Fitting a nanobody to a Bacteroides GIY-YIG domain protein

How does a binder grip a surface that is partly greasy and partly polar? This site on a GIY-YIG domain-containing protein from Bacteroides mixes nonpolar side chains with serines, charged groups and exposed loop backbone. A nanobody has to cover the first kind without depriving the rest of hydrogen bonds. All structures and binding outcomes here are computed, not measured.

The target sequence: MAKLDEVLKLVRLYEEKYRHPNLTRFLVSNKYDLFPEKENMENSWPQCYPYADRPGAYLIMDDNDNVLYIGKSSVAIGGRLGSYFCYDDERKCRVRSPYWSTSPKYIVSIAVPFDSAFECAALEEFLLANVQTTDNSVFQR

The starting nanobody: QVQLVESGGGLVQAGGSLRLSCAASGFTFSIHNTYWYRQAPGKEREWVAAIAYDGDDTEYADSVKGRFTISRDNAKNTVYLQMNSLKPEDTAVYYCYVYNGKEYWGQGTQVTVSA

Numbering runs sequentially along each chain, with no antibody scheme. Each candidate is compared with the parent sequence, the best design so far, and its mutations are dropped unless it becomes the new parent. Mutations are always in the binder.

Ile51 in CDR2 only grazes the target's Val75. Is Ile51Leu beneficial, detrimental or neutral? Detrimental, by prediction, and no reliable pose emerges. So faint a contact does not explain this, though isoleucine's branching near the backbone may help shape CDR2.

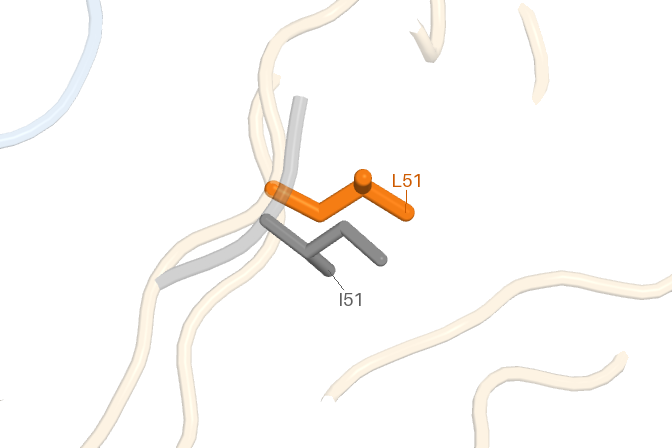
Ile51Leu, with no target residue near enough to draw; close-ups show the old side chain in gray, the new one in orange and target residues in blue. These views use one predicted model apiece and draw its polar contacts as dashes; only those that persist from model to model count as bonds in the text.

Its neighbor in CDR2, Thr58, has no steady contact with the target. In which direction does Thr58Ile push predicted binding? Upward, and this becomes the parent sequence. Ile58 makes no steady contact either, but the binder's Asp57 gains a hydrogen bond to the target's Ser74, while the binder's Trp47 leaves the target's Ala52. The benefit is probably indirect, through a shift in the loop.

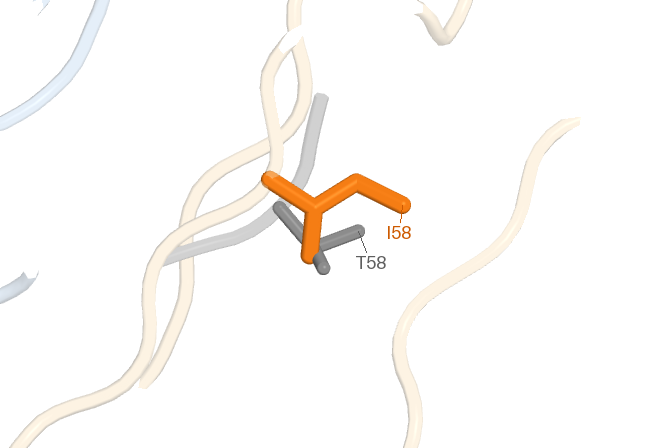
Thr58Ile, with no target residue near enough to draw.

Asp57 now hydrogen-bonds to the side chain and backbone of the target's Ser74 and rests against Val75, while Tyr97 in CDR3 lies on the target's Phe114. Do Asp57Asn and Tyr97Ser together damage the interface? Yes, predicted binding suffers. Asn57 keeps only the bond to the Ser74 side chain, and Ser97 loses Phe114. The binder's Trp47 regains the target's Ala52, but its Glu59 loses a salt bridge to the target's Arg80. Either mutation could be responsible.

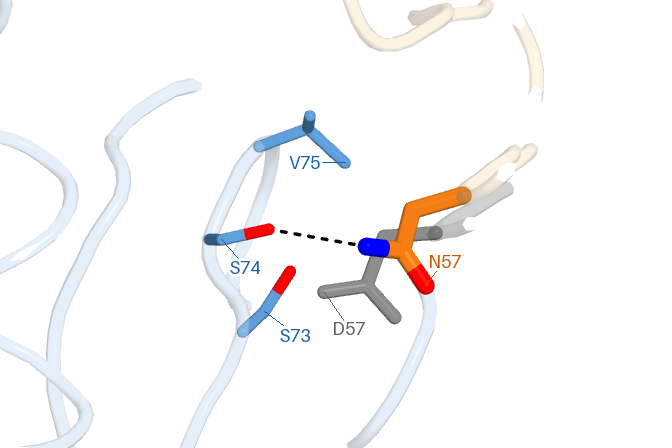
Asp57Asn beside the target's Ser73, Ser74 and Val75.

In CDR1, Asn33 hydrogen-bonds to the backbone of the target's Ser74 and touches Val75. Which label suits Asn33Phe: beneficial, detrimental or neutral? Strongly detrimental in the prediction, with no dependable pose. A phenyl ring cannot replace the amide's hydrogen bond and may be too bulky so near the target's backbone.

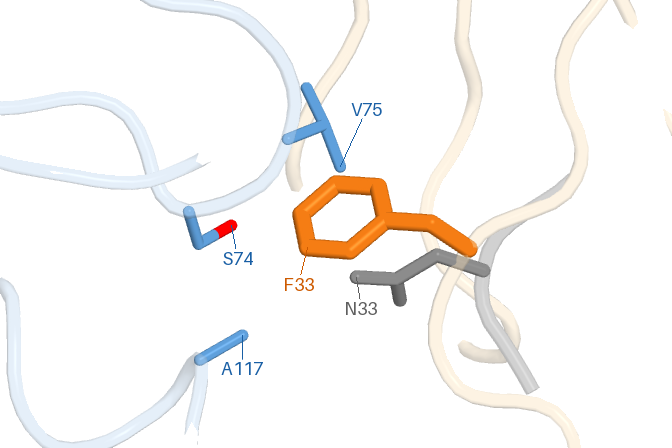
Asn33Phe, laid onto the earlier design's pose, with the target's Ser74, Val75 and Ala117.

Nearby, the binder's Tyr35 hydrogen-bonds to the backbone of the target's Val75 and lies against Val75 and Phe114. Asn33 still holds Ser74, and Tyr97 touches Phe114. Which way do Asn33Phe, Tyr35Met and Tyr97Val move predicted binding? Far downward, again without a trustworthy pose. Asn33Phe does this alone, so the candidate says little about the other two mutations.

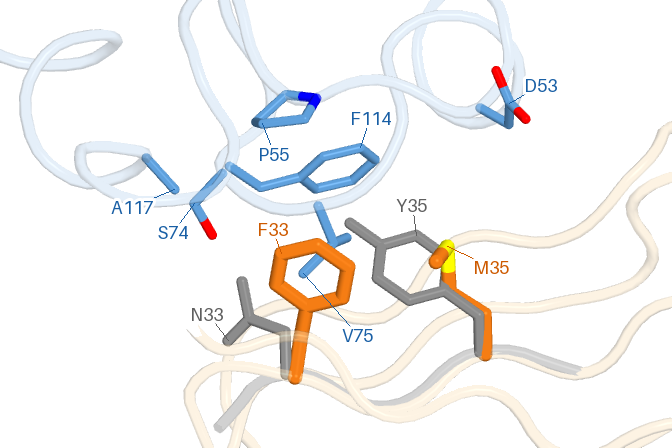
Asn33Phe and Tyr35Met, laid onto the earlier design's pose, with target residues including Ser74, Val75 and Phe114.

Does Tyr35Arg, changing only the residue that spans the target's Val75 and Phe114, harm the interface? Yes, binding is expected to suffer badly, and the complex cannot be modelled with confidence. Arginine can donate hydrogen bonds, but its flexible, charged side chain is probably a poor substitute for a ring between nonpolar groups.

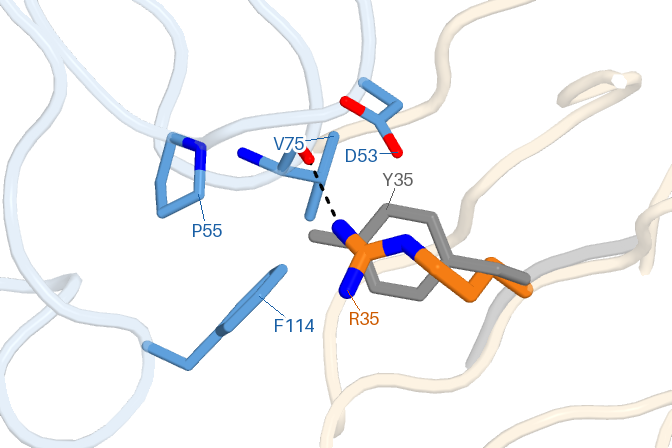
Tyr35Arg with the target's Asp53, Pro55, Val75 and Phe114.

Back in CDR2, Asp57 engages the target's Ser74 and Val75. Would you call Asp57Glu beneficial, detrimental or neutral? Beneficial, as computed, and it joins the parent sequence. Glu57 keeps those contacts, adds a hydrogen bond to the target's Ser73 and fits against both serines. The extra methylene likely lets the same carboxylate reach farther along this polar stretch.

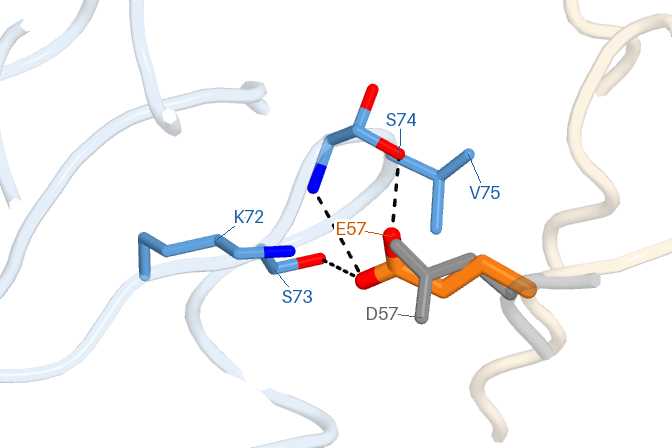
Asp57Glu with the target's Lys72, Ser73, Ser74 and Val75.

The binder's Ala52, also in CDR2, just brushes the target's Ser74 and Val75. Where does Ala52Ser take predicted binding? Nowhere; it stays about level, and the parent sequence stands. Ser52 skims Val75, and its hydroxyl finds no target partner. The binder's Glu57 gains a salt bridge to the target's Lys72, with no clear benefit.

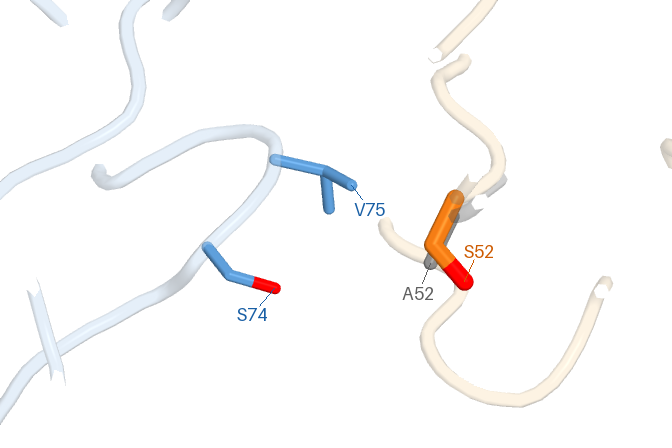
Ala52Ser beside the target's Ser74 and Val75.

Glu59 in CDR2 lies against the target's Val75, Gly79 and Arg80, forming a salt bridge with Arg80 and a hydrogen bond to its backbone. Does Glu59Gln, paired with Ala52Ser at the fringe of Ser74 and Val75, damage the interface? No, it likely benefits predicted binding, and both mutations enter the parent sequence. Gln59 gives up the salt bridge, keeps the other contacts and adds the target's Ala76, while Ser52 remains marginal. Since Ala52Ser alone is neutral, Gln59 is the likelier contributor, at least alongside Ser52. The backbone bond and close fit may matter more than charge.

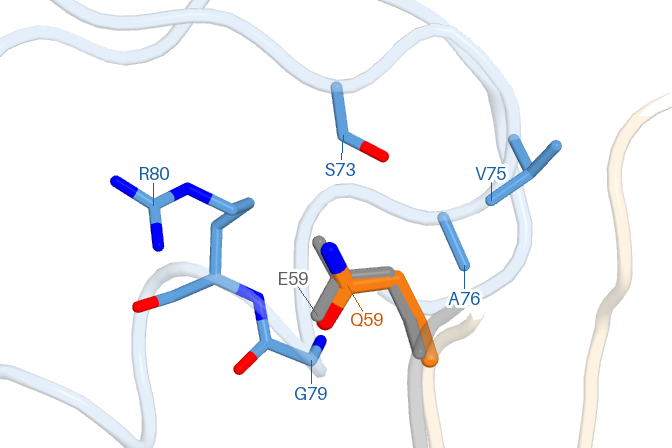
Glu59Gln with the target's Ser73, Val75, Ala76, Gly79 and Arg80.

Gln59 now spans the target's Val75, Ala76, Gly79 and Arg80, whereas Asn100 in CDR3 has no steady contact. Is Gln59Glu with Asn100Val beneficial, detrimental or neutral? Neutral in the prediction, so the parent sequence is kept. Glu59 makes the same contacts as glutamine, Val100 makes no lasting ones, and the binder's Glu57 picks up the salt bridge to the target's Lys72. Valine could be masking a loss, but any preference for glutamine evidently depends on context.

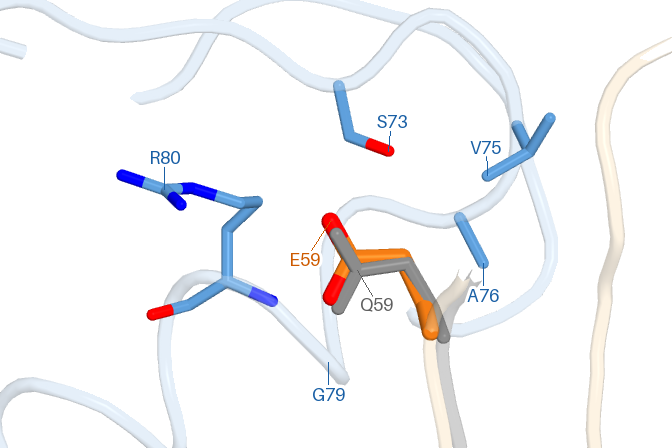
Gln59Glu with the target's Ser73, Val75, Ala76, Gly79 and Arg80.

With CDR2 altered, the binder's Tyr35 still bonds to the target's Val75 backbone and covers Val75 and Phe114. In which direction does Tyr35Arg push predicted binding in this setting? Downward, though less steeply than before. Arg35 hydrogen-bonds to the backbones of the target's Asp53 and Val75 and touches Phe114, and the binder's Trp47 gains the target's Gly79. Packing against Val75 is lost, however, which suggests that hydrogen bonds cannot make up for the ring's fit.

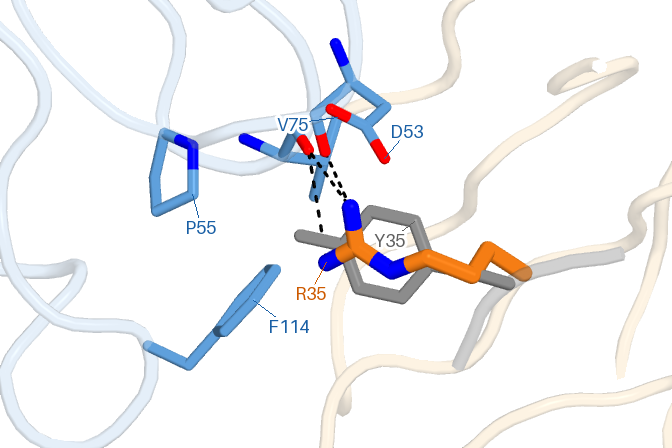
Tyr35Arg among the target's Asp53, Pro55, Val75 and Phe114.

Ile31 in CDR1 has no steady contact, Ser52 skims the target's Ser74 and Val75, and Tyr97 rests on Phe114. Do Ile31Ser, Ser52Glu and Tyr97Phe hurt the interface? No, predicted binding improves, and all three pass into the parent sequence. Glu52 settles against Val75, Phe97 keeps Phe114, and Ser31 stays uninvolved, while the binder's Glu57 loses its bond to the Ser74 side chain. Glutamate's longer stem may help cover Val75, and the Phe114 contact seems to need no hydroxyl at position 97, but no single mutation can be credited.

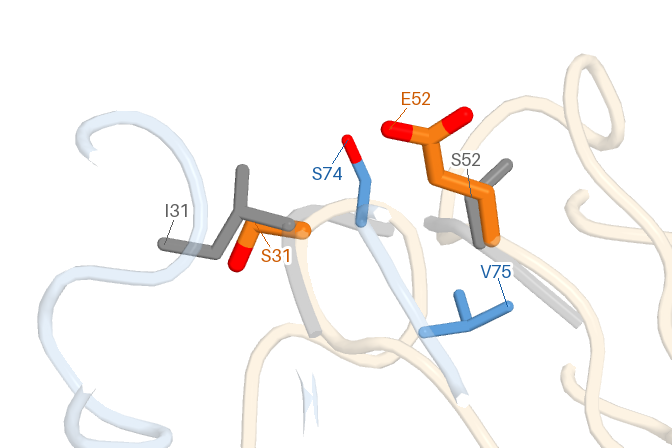
Ser52Glu and Ile31Ser, with the target's Ser74 and Val75.

The binder's Ala50 in CDR2 sits against the target's Val75. How would you label Ala50Thr: beneficial, detrimental or neutral? Severely detrimental, as modelled, with no convincing pose. There is probably room here for a methyl group but not for a branched side chain.

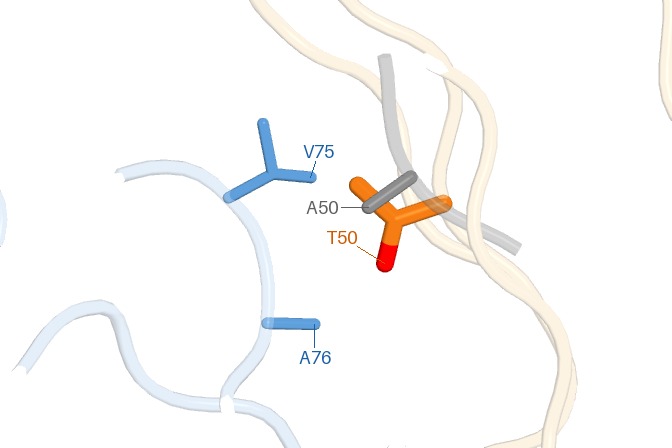
Ala50Thr beside the target's Val75 and Ala76.

Consider again the binder's Tyr35, with its backbone bond and its contacts on the target's Val75 and Phe114. Which way does Tyr35Asn send predicted binding? Sharply downward. Asn35 loses all of these and only brushes the target's Asp53. Its amide can form hydrogen bonds, but appears too short to reach tyrosine's partners.

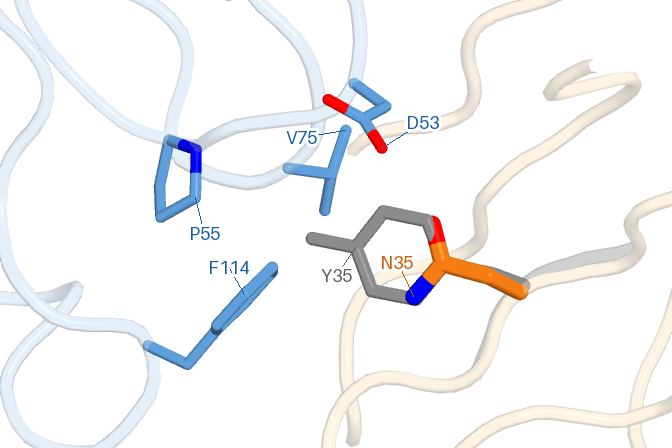
Tyr35Asn with the target's Asp53, Pro55, Val75 and Phe114.

The binder's Ile51 grazes the target's Val75, and Gly101 in CDR3 grazes the target's Asp115. Do Ile51Leu and Gly101Asp damage the interface? Yes, predicted binding suffers greatly. The nanobody adopts a different pose, in which neither new residue has a steady contact. Asp101 might repel Asp115 or strain the loop, but Ile51Leu is already unfavorable alone in the starting design, so the blame cannot be divided.

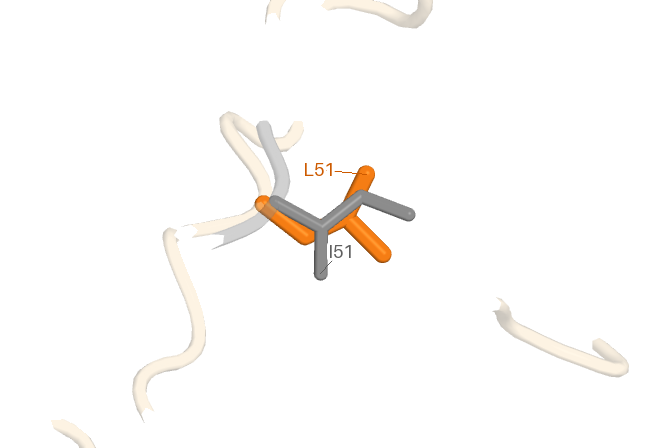
Ile51Leu, with the old binder laid onto the new pose and no target residue near enough to draw.

The binder's Asn33 and Tyr35 bond to the target's backbone at Ser74 and Val75, and Tyr99 in CDR3 lies on the target's Phe114 and Asp115. Are Asn33Ile, Tyr35Phe and Tyr99Val together beneficial, detrimental or neutral? Highly detrimental, by prediction, with no reliable pose. The set removes both hydrogen-bonding groups and a ring over Phe114. Any of these losses could matter, and this candidate does not separate them.

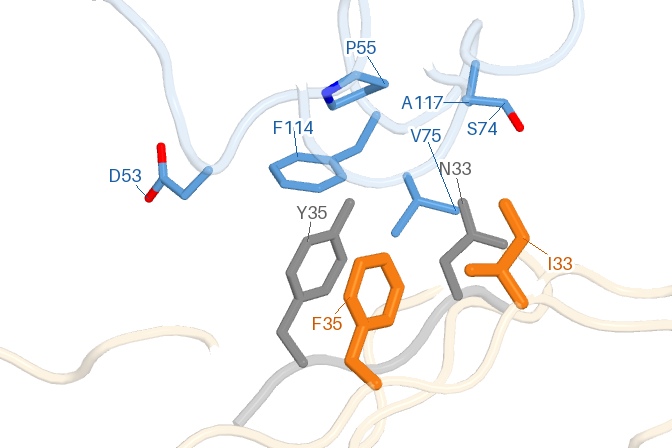
Tyr35Phe and Asn33Ile with target residues including Ser74, Val75 and Phe114.

The binder's Tyr35 bridges the target's Val75 and Phe114, while Ile51 is only at the edge of Val75. Where do Tyr35Ile and Ile51Trp push predicted binding? Far downward, and no pose can be trusted. Isoleucine offers neither ring nor hydroxyl, and a bulky tryptophan may distort CDR2; either could account for the drop.

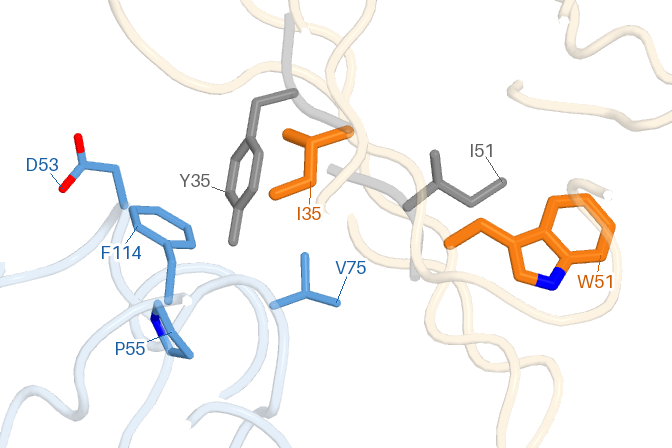
Tyr35Ile and Ile51Trp with the target's Asp53, Pro55, Val75 and Phe114.

The best design overall is the parent sequence left by the Ile31Ser, Ser52Glu and Tyr97Phe candidate. Relative to the start it carries Ile31Ser, Ala52Glu, Asp57Glu, Thr58Ile, Glu59Gln and Tyr97Phe. It is predicted to bind far better, with a confidently modelled interface.

Its sequence: QVQLVESGGGLVQAGGSLRLSCAASGFTFSSHNTYWYRQAPGKEREWVAAIEYDGDEIQYADSVKGRFTISRDNAKNTVYLQMNSLKPEDTAVYYCFVYNGKEYWGQGTQVTVSA

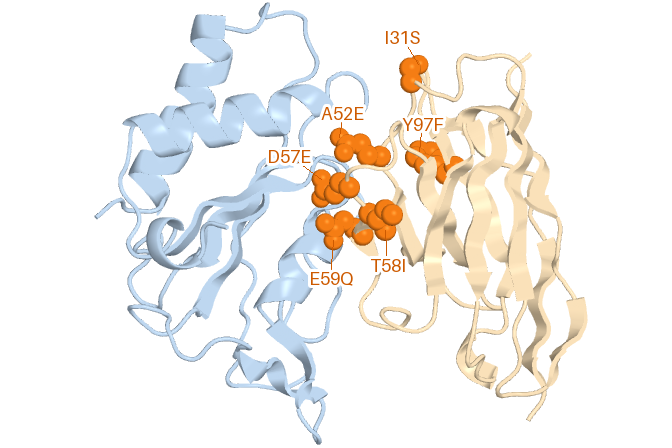
The whole final complex, with the target in pale blue, the binder in pale orange and side chains that differ from the start as orange spheres.

What, then, does this target want? The predictions favor a binder that surrounds the target's Val75 and satisfies the backbone around it. On the binder, that means a small amide at 33, tyrosine at 35 for both ring and hydroxyl, and alanine at 50. They favor glutamate at 57 to reach the target's serines, and glutamine, or in some settings glutamate, at 59 to meet the Arg80 backbone. Isoleucine is preferred at 51 and 58, apparently for indirect reasons, while Glu52 is supported only as part of a group.

The favored design also keeps aromatic rings at 97 and 99 over the target's Phe114, and its framework Tyr37 and Trp47 meet the target's Asp53, though none of these is tested alone. The predictions argue against adding bulk at 33 or 50, replacing Tyr35 or Ile51, and assuming that an extra salt bridge will improve on a close fit.